# Designing a minibinder for histone acetyltransferase HPA2

The target was histone acetyltransferase HPA2 from Bacillales.

Target sequence: MITDTFIVAEKDGVIVGYINGPVIPQLYITDDLFEEIKENPKKGGYQSILGVAVSKKARNLGIARILINKMEQLVKENERQGITLTCKQELVSFYGKLGFVNHGISESQHGGVSWYNMVKLQENMD

Starting binder sequence: EKLKLKGGVSVKDIKKEKKEQLIIILVIAFEQIGKDSEAYKEFLNKSSERRELYKKFKKGDLKPEDFEFIHGDDKKKIELEVKYIEKLLDKLD

Co-folded model of the target and the binder:
């Protein structure tokens, strides 16, 4: 389903965060992958993370980590090869502590700043 | 208070609920990249449903302006996400 990888976090019935990204057929994100909506495969592929947003009022609850952990669970359940995302330099350490590996400068560059490919393969997930 | 997670849903099975979640998420994104932008005005003007959901969200315990994009706060990256989500929303029609 095209929305199966769109995860919302709620606290007391109120949205406090979300994470999303389609499953893609390649290890690294390129912007053209988001120009067309395709069904996610039943198994395989790479789980991308296109966006993560968290409420400022819930920032001490570790919402981003919880959302990423849930996505890792879905990656295992659907036999995806791993999770791939791009992030700015200031978030490299954050994703590194979650077991993502920095694969270097991404081809998907935005805003005149460097973006890095961060990858966590399924075999490295708990 | 226990954190409740909601995952993906079938487009045919609960299309209305997922559609509303996507509209709320787009409101969050637009508030971050250009709350006075023409793109945001166009988004809200597409239907009364979007405007009503916007009003309900703003009146609730949590407002769109309270969200941060942890993954990327770059306006152009958020615009890529917005375009993706809008295409997804169009497919749910």
């Amino acid at each position: 389903m095209i929305t199966d990888t769109f995860i919302v976090a709620e606290k007391d019935g109120v949205i406090v965060g979300y994470i999303n990204g389609p499953v893609i057929p390649q290890l690294y994100i390129t912007d053209d992958l988001f120009e067309e909506i395709k069904e996610n495969p039943k198994k395989g592929g790479y789980q991308s993370i296109l966006g993560v947003a968290v409420s400022k009022k819930a920032r001490n609850l570790g919402i981003a980590r919880i959302l990423i952990n849930k996505m890792e669970q879905l990656v295992k359940e659907n036999e995806r090869q791993g999770i791939t995302l791009t992030c700015k330099q200031e978030l490299v350490s954050f994703y590194g502590k979650l077991g993502f590996v920095n694969h270097g400068i991404s081809e998907s560059q935005h805003g005149g700043v460097s973006w890095y490919n961060m990858v966590k393969l399924q075999e490295n997930m708990d | 208070e226990k954190l409740k997670l909601k995952g993906g849903v079938s487009v045919k099975d609960i299309k209305k609920e997922k559609k509303e979640q996507l509209i709320i998420i787009l409101v969050i994104a637009f508030e971050q990249i250009g709350k006075d932008s023409e793109a945001y005005k166009e988004f809200l003007n597409k239907s009364s449903e979007r405007r009503e959901l916007y009003k309900k969200f703003k009146k609730g315990d949590l407002k769109p302006e309270d969200f941060e994009f942890i993954h990327g706060d770059d306006k152009k990256k958020i615009e890529l996400e917005v375009k993706y989500i809008e295409k997804l929303l169009d497919k749910l029609d």

Every structure and binding effect described here was computed rather than measured.

## The third strand and its surroundings

Round 1 paired L62→T with K77→I. The binder's loop residue L62 had rested on target V14, V16 and K57, while K77, in helix 4, hydrogen-bonded to target T86 and lay against H110 and W115. The pair was predicted to bind more tightly and became the working design. T62 only grazed the target, and I77 met target L50 and H110. Isoleucine may suit that partly greasy surface better than a charged side chain, but neither substitution was tested alone.

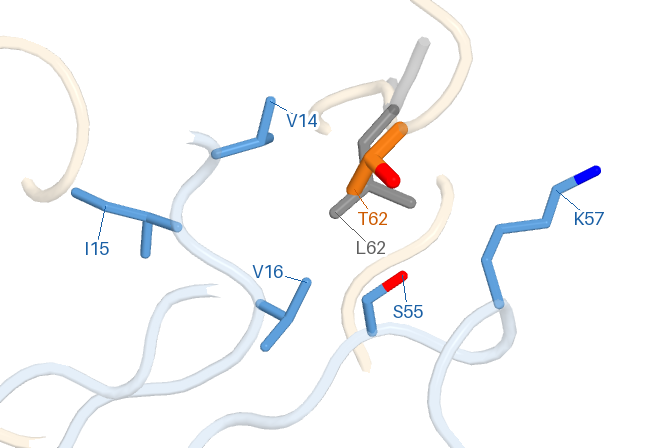
L62→T near target V14, V16 and K57, with the old side chain gray, the new one orange and target residues blue. These views use one predicted model apiece and draw its polar contacts as dashes; some don't hold up in repeat predictions, and the text doesn't count them.

Round 2 tried F67→T and E68→P in the binder's third strand. F67 had covered target V16, A53, V54 and S55, and E68 had touched K56 and paired its backbone with V54. Predicted affinity was far lower, and both were dropped. The binder shifted, T67 reached only target A53 and V54, and P68 held no steady contact. Proline lacks the backbone NH used in strand pairing, a likely cause, though losing the aromatic ring may also have mattered.

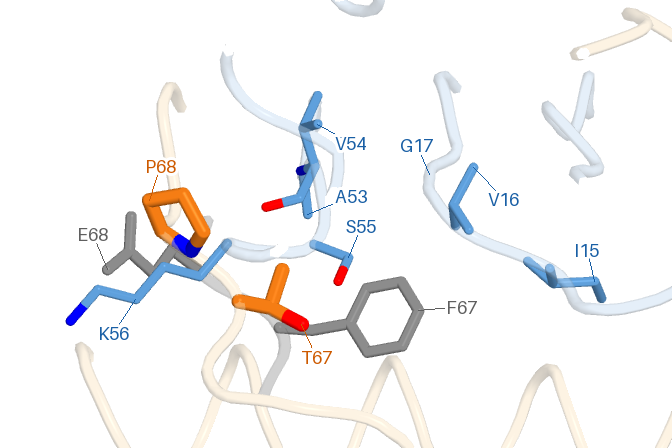
F67→T and E68→P beside target V16, A53, V54, S55 and K56.

Round 3 combined Q21→K in helix 1 with I70→L in strand 3. Q21 had hydrogen-bonded to target E10 and touched I15; I70 had paired with the backbone of target V52 and contacted V52 and V54. Predicted binding hardly moved, so the working design stayed. K21 formed a salt bridge with target E10, and L70 kept the backbone bond while trading V54 for L91 and F94. These looked like exchanges of comparable contacts.

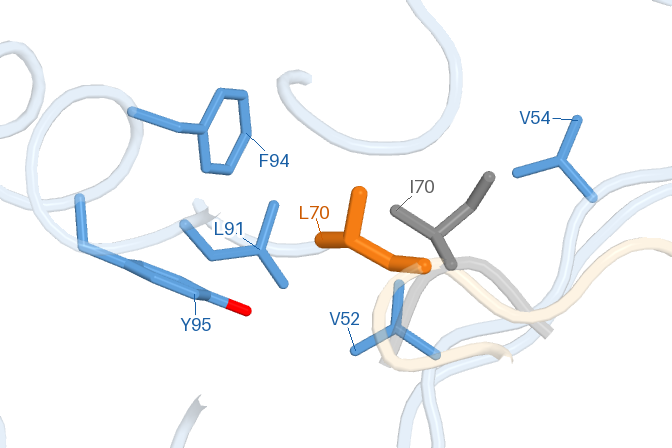
I70→L among target V52, V54, L91, F94 and Y95.

## The second strand and other sites

In round 4 came D13→K, at a binder position in strand 2 that touched target L74. This was a better predicted binder, and it was carried forward. K13 still touched L74 and also reached target D4. Replacing a negative charge with a positive one near that aspartate plausibly helped, although no salt bridge appeared.

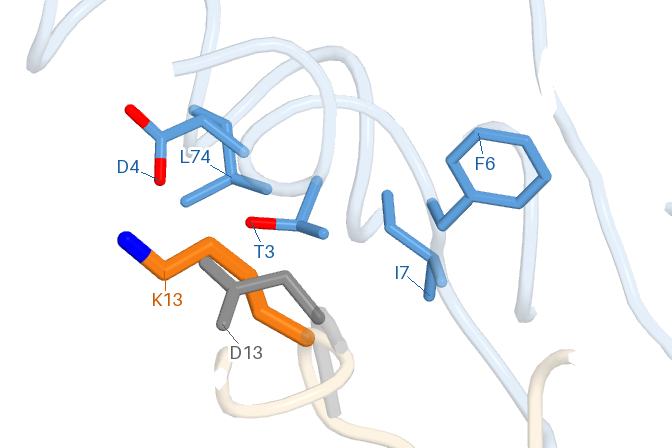
D13→K with target T3, D4, F6, I7 and L74.

Round 5 made K12→R and L80→R. K12, in strand 2, had a backbone bond and packing contact with target V8, plus a salt bridge to E10. L80, in helix 4, leaned on target F34. The pair was predicted to be tolerated, without gain, and was not kept. R12 reproduced the lysine's contacts, while R80 retained target F34 and added a salt bridge to D31. Exposed salt bridges often contribute little because water competes for both charges.

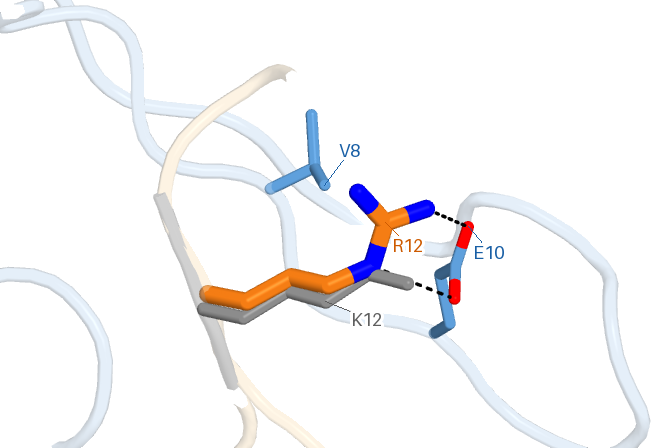
K12→R beside target V8 and E10.

Round 6 introduced G7→N and F67→Y. The binder's loop residue G7 made a backbone hydrogen bond to target K11, and F67 lay across target I15, V16 and A53 through S55. Predicted affinity was about the same, and neither was adopted. N7 preserved the bond, while Y67 touched only target V54 and S55, suggesting that some of the ring's contacts were dispensable.

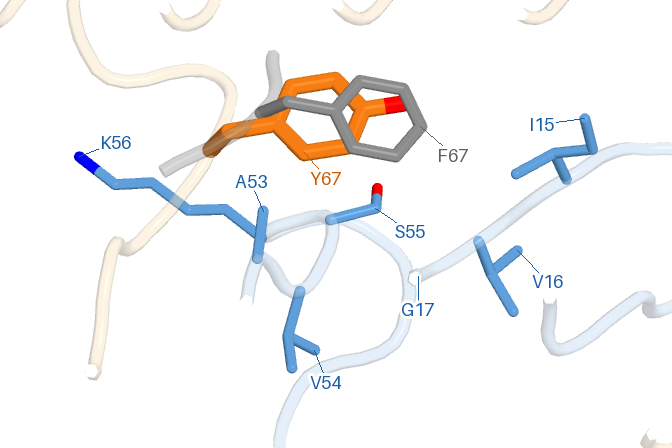
F67→Y near target I15, V16, A53, V54 and S55.

Round 7 tested E31→S in helix 1, where the binder's glutamate had no steady contact with the target. The variant was predicted to bind more weakly and was set aside. S31 had no steady contact either, so the interface did not explain the result. Serine's lower helix propensity was one possibility.

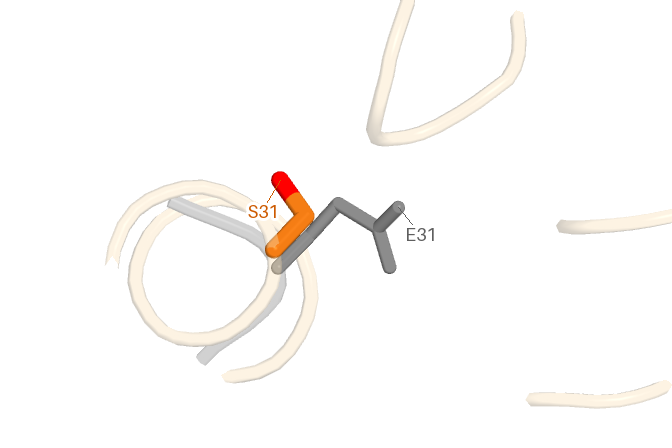
E31→S, with no target residue close enough to be drawn.

## Strand pairing on either side of the binder

Round 8 brought H71→A to strand 3. The histidine had hydrogen-bonded to target Y95 and the backbones of I49 and T86, packed against I49, V52, L85, C87 and Y95, and paired with the V52 backbone. Predicted binding was essentially unchanged, and the working design stood. A71 kept only the backbone bond and packing with target V52. Perhaps the histidine's bonds had merely repaid the cost of taking a polar ring out of water.

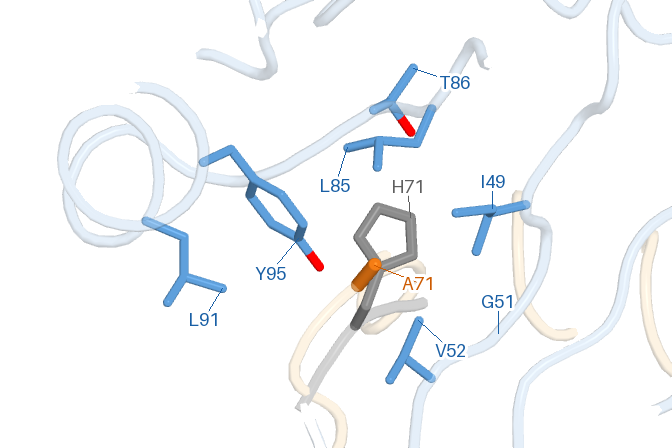
H71→A among target I49, V52, L85, T86 and Y95.

Round 9 took K12→R on its own, replacing the lysine that engaged target V8 and E10. Predicted affinity stayed level, and the substitution was not retained. Arginine made the same backbone bond, packing contact and salt bridge, so the two positive side chains seemed interchangeable here.

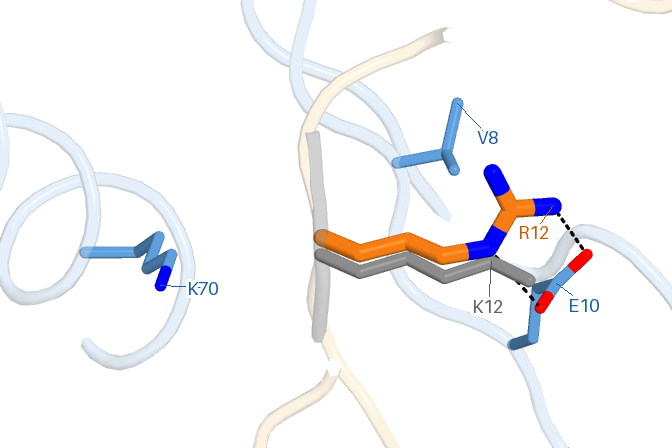
K12→R with target V8, E10 and K70.

Round 10 joined K12→Y with H71→A, replacing both the lysine at target V8 and E10 and the histidine that reached from V52 to Y95. The combination was predicted to strengthen binding and became the working design. Y12 kept the contacts with target V8, and both packed against and hydrogen-bonded to E10. A71 touched target G51 and V52 and remained paired with V52. Since the alanine alone had been neutral, the tyrosine was the likelier source of the gain, perhaps by covering more of the strand, though the two may have acted together.

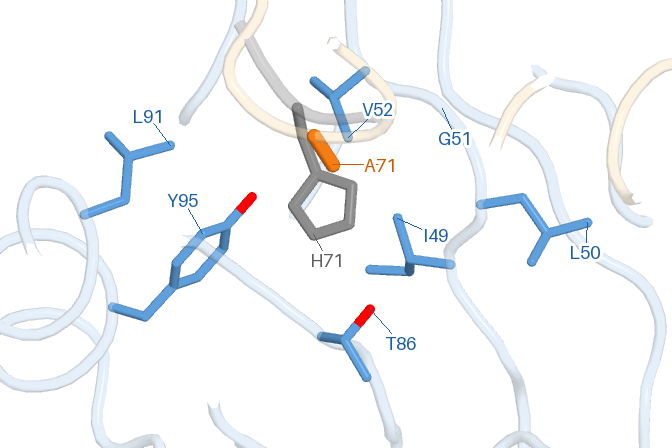
H71→A near target I49, L50, G51, V52 and Y95.

## Loops and the edges of the strands

Round 11 tried D73→G at a binder loop residue that formed a salt bridge with target K88. This was predicted to be tolerated but no better, and the aspartate stayed. G73 lost the bridge and just brushed target L50 and W115, implying that this charge pair contributed little.

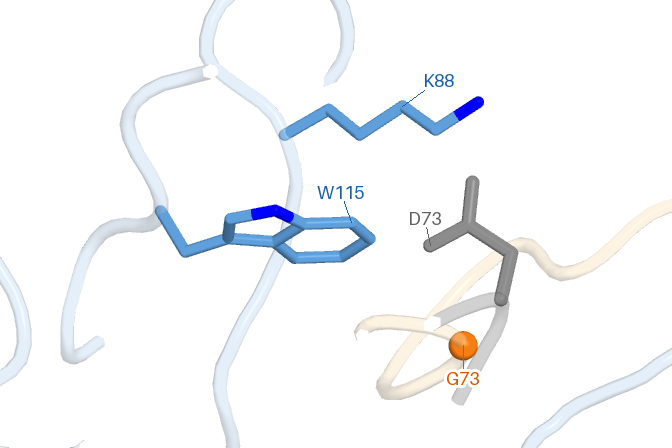
D73→G near target K88 and W115.

Round 12 paired V11→I with I33→L. V11, in strand 2, nestled against target A9, I66 and K70, whereas I33, in helix 1, had no lasting target contact. Predicted affinity was similar, and both were left behind. I11 met the same three residues and L33 met none, so the extra carbon at position 11 apparently found nothing new to fill.

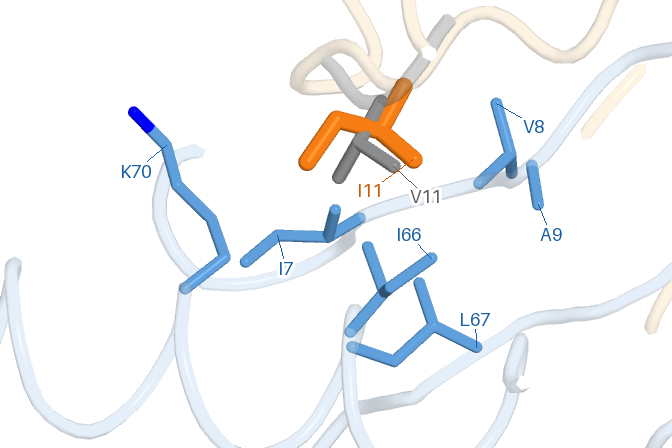
V11→I beside target A9, I66 and K70.

Round 13 combined F67→Y with D74→S. F67 now touched target A53, V54 and S55, and the loop residue D74 touched target W115. The variant was neither a better nor a poorer predicted binder and was not kept. Y67 again contacted only target V54 and S55, while S74 stayed on W115 and added a hydrogen bond to E107. These small losses and gains may have balanced out.

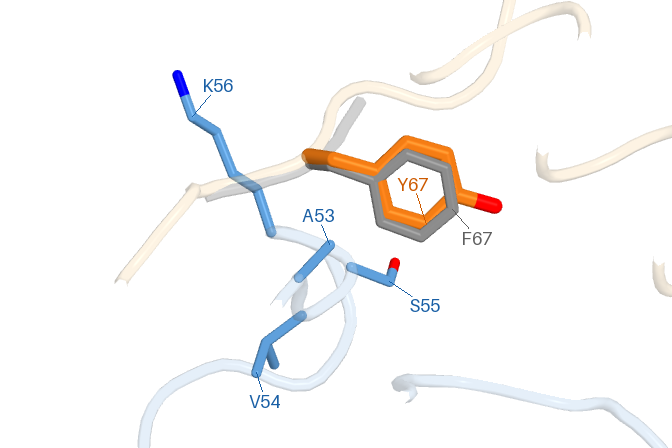
F67→Y with target A53, V54, S55 and K56.

## The face of the fourth helix

Round 14 made K87→V and K91→L. Both binder lysines had touched target I2; K87 also contacted I37, and K91 formed a salt bridge with E39. The pair was predicted to be damaging and was discarded. V87 and L91 preserved those packing contacts, but the bridge disappeared. That loss could have been responsible, as could valine's poor fit to a helix.

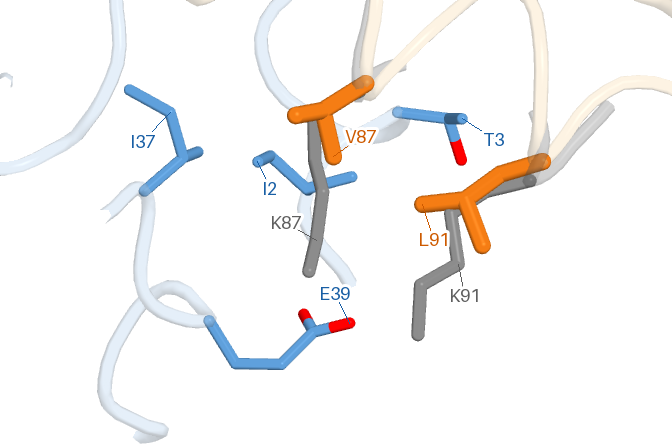
K87→V and K91→L near target I2, T3, I37 and E39.

Round 15 reversed a charge with E81→K. The binder's glutamate had hydrogen-bonded to target N20 and packed against N20 and L50. Predicted affinity was lower, so E81 remained. K81 kept the packing but hydrogen-bonded to target Y18 instead. The site around N20 seemed to prefer a hydrogen-bond acceptor, which lysine's side chain cannot supply.

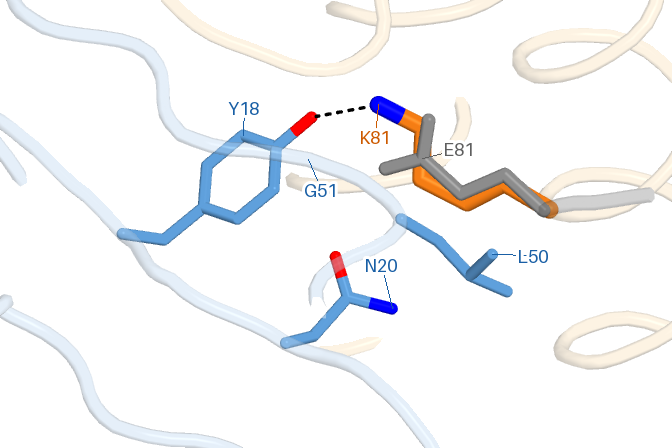
E81→K among target Y18, N20, L50 and G51.

Round 16 tested L80→Y and K91→E. L80 lay on target D31 and F34, and K91 touched target I2 and bridged to E39. This was a poorer predicted binder and was not adopted. Y80 spread across target P22, L33, F34, I37 and L50. E91 touched target M1 and I2 and bonded to the I2 backbone, but put a negative charge close to E39. Repulsion was a plausible cause, consistent with round 14, though neither round isolated position 91.

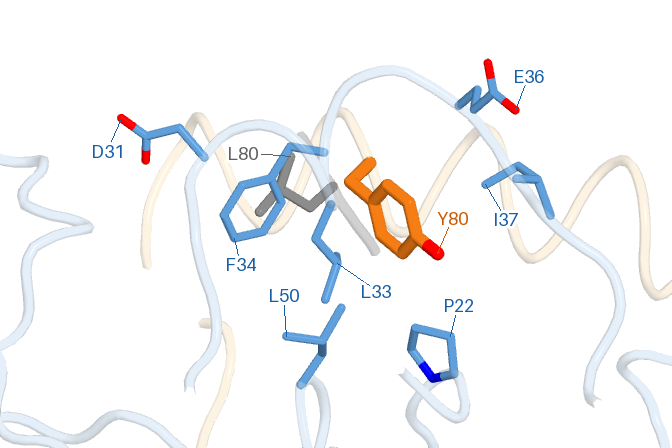
L80→Y near target P22, D31, L33, F34, I37 and L50.

## What the target favors

The best design came from round 10 and carried K12→Y, D13→K, L62→T, H71→A and K77→I. It was predicted to bind far more tightly than the start, with a confidently modelled interface.

Final binder sequence: EKLKLKGGVSVYKIKKEKKEQLIIILVIAFEQIGKDSEAYKEFLNKSSERRELYKKFKKGDTKPEDFEFIAGDDKKIIELEVKYIEKLLDKLD

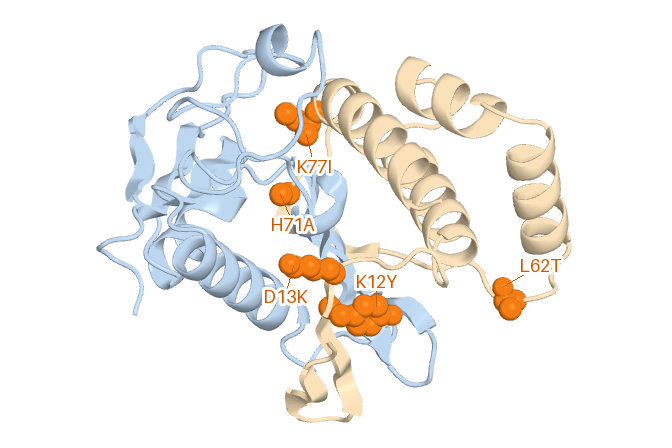
The final complex, with the target pale blue, the binder pale orange and the side chains that differ from the start as orange spheres.

The predictions favored a binder that paired backbones with the target in two places: binder positions 10, 12 and 14 with target E10, V8 and F6, and positions 66 to 72 with target K56, V54, V52 and L50. Along these strands they favored a small hydrophobic residue at 11, lysine at 13 near target D4, and tyrosine at 12 alongside alanine at 71. Either phenylalanine or tyrosine appeared acceptable at 67.

In helix 4, they favored an acidic residue at 81 facing target N20, probably a positive one at 91 facing E39, and isoleucine at 77, tested only together with threonine at 62. Binder Y84, I85 and L88, with L22 and L26 from helix 1, supplied hydrophobic cover around target F6, though they were never varied.

The predictions argued against proline within the paired third strand, at least alongside threonine at 67, and against lysine at 81, serine at 31 and probably removing the positive charge at 91. Extra contacts or salt bridges alone were no assurance of tighter predicted binding.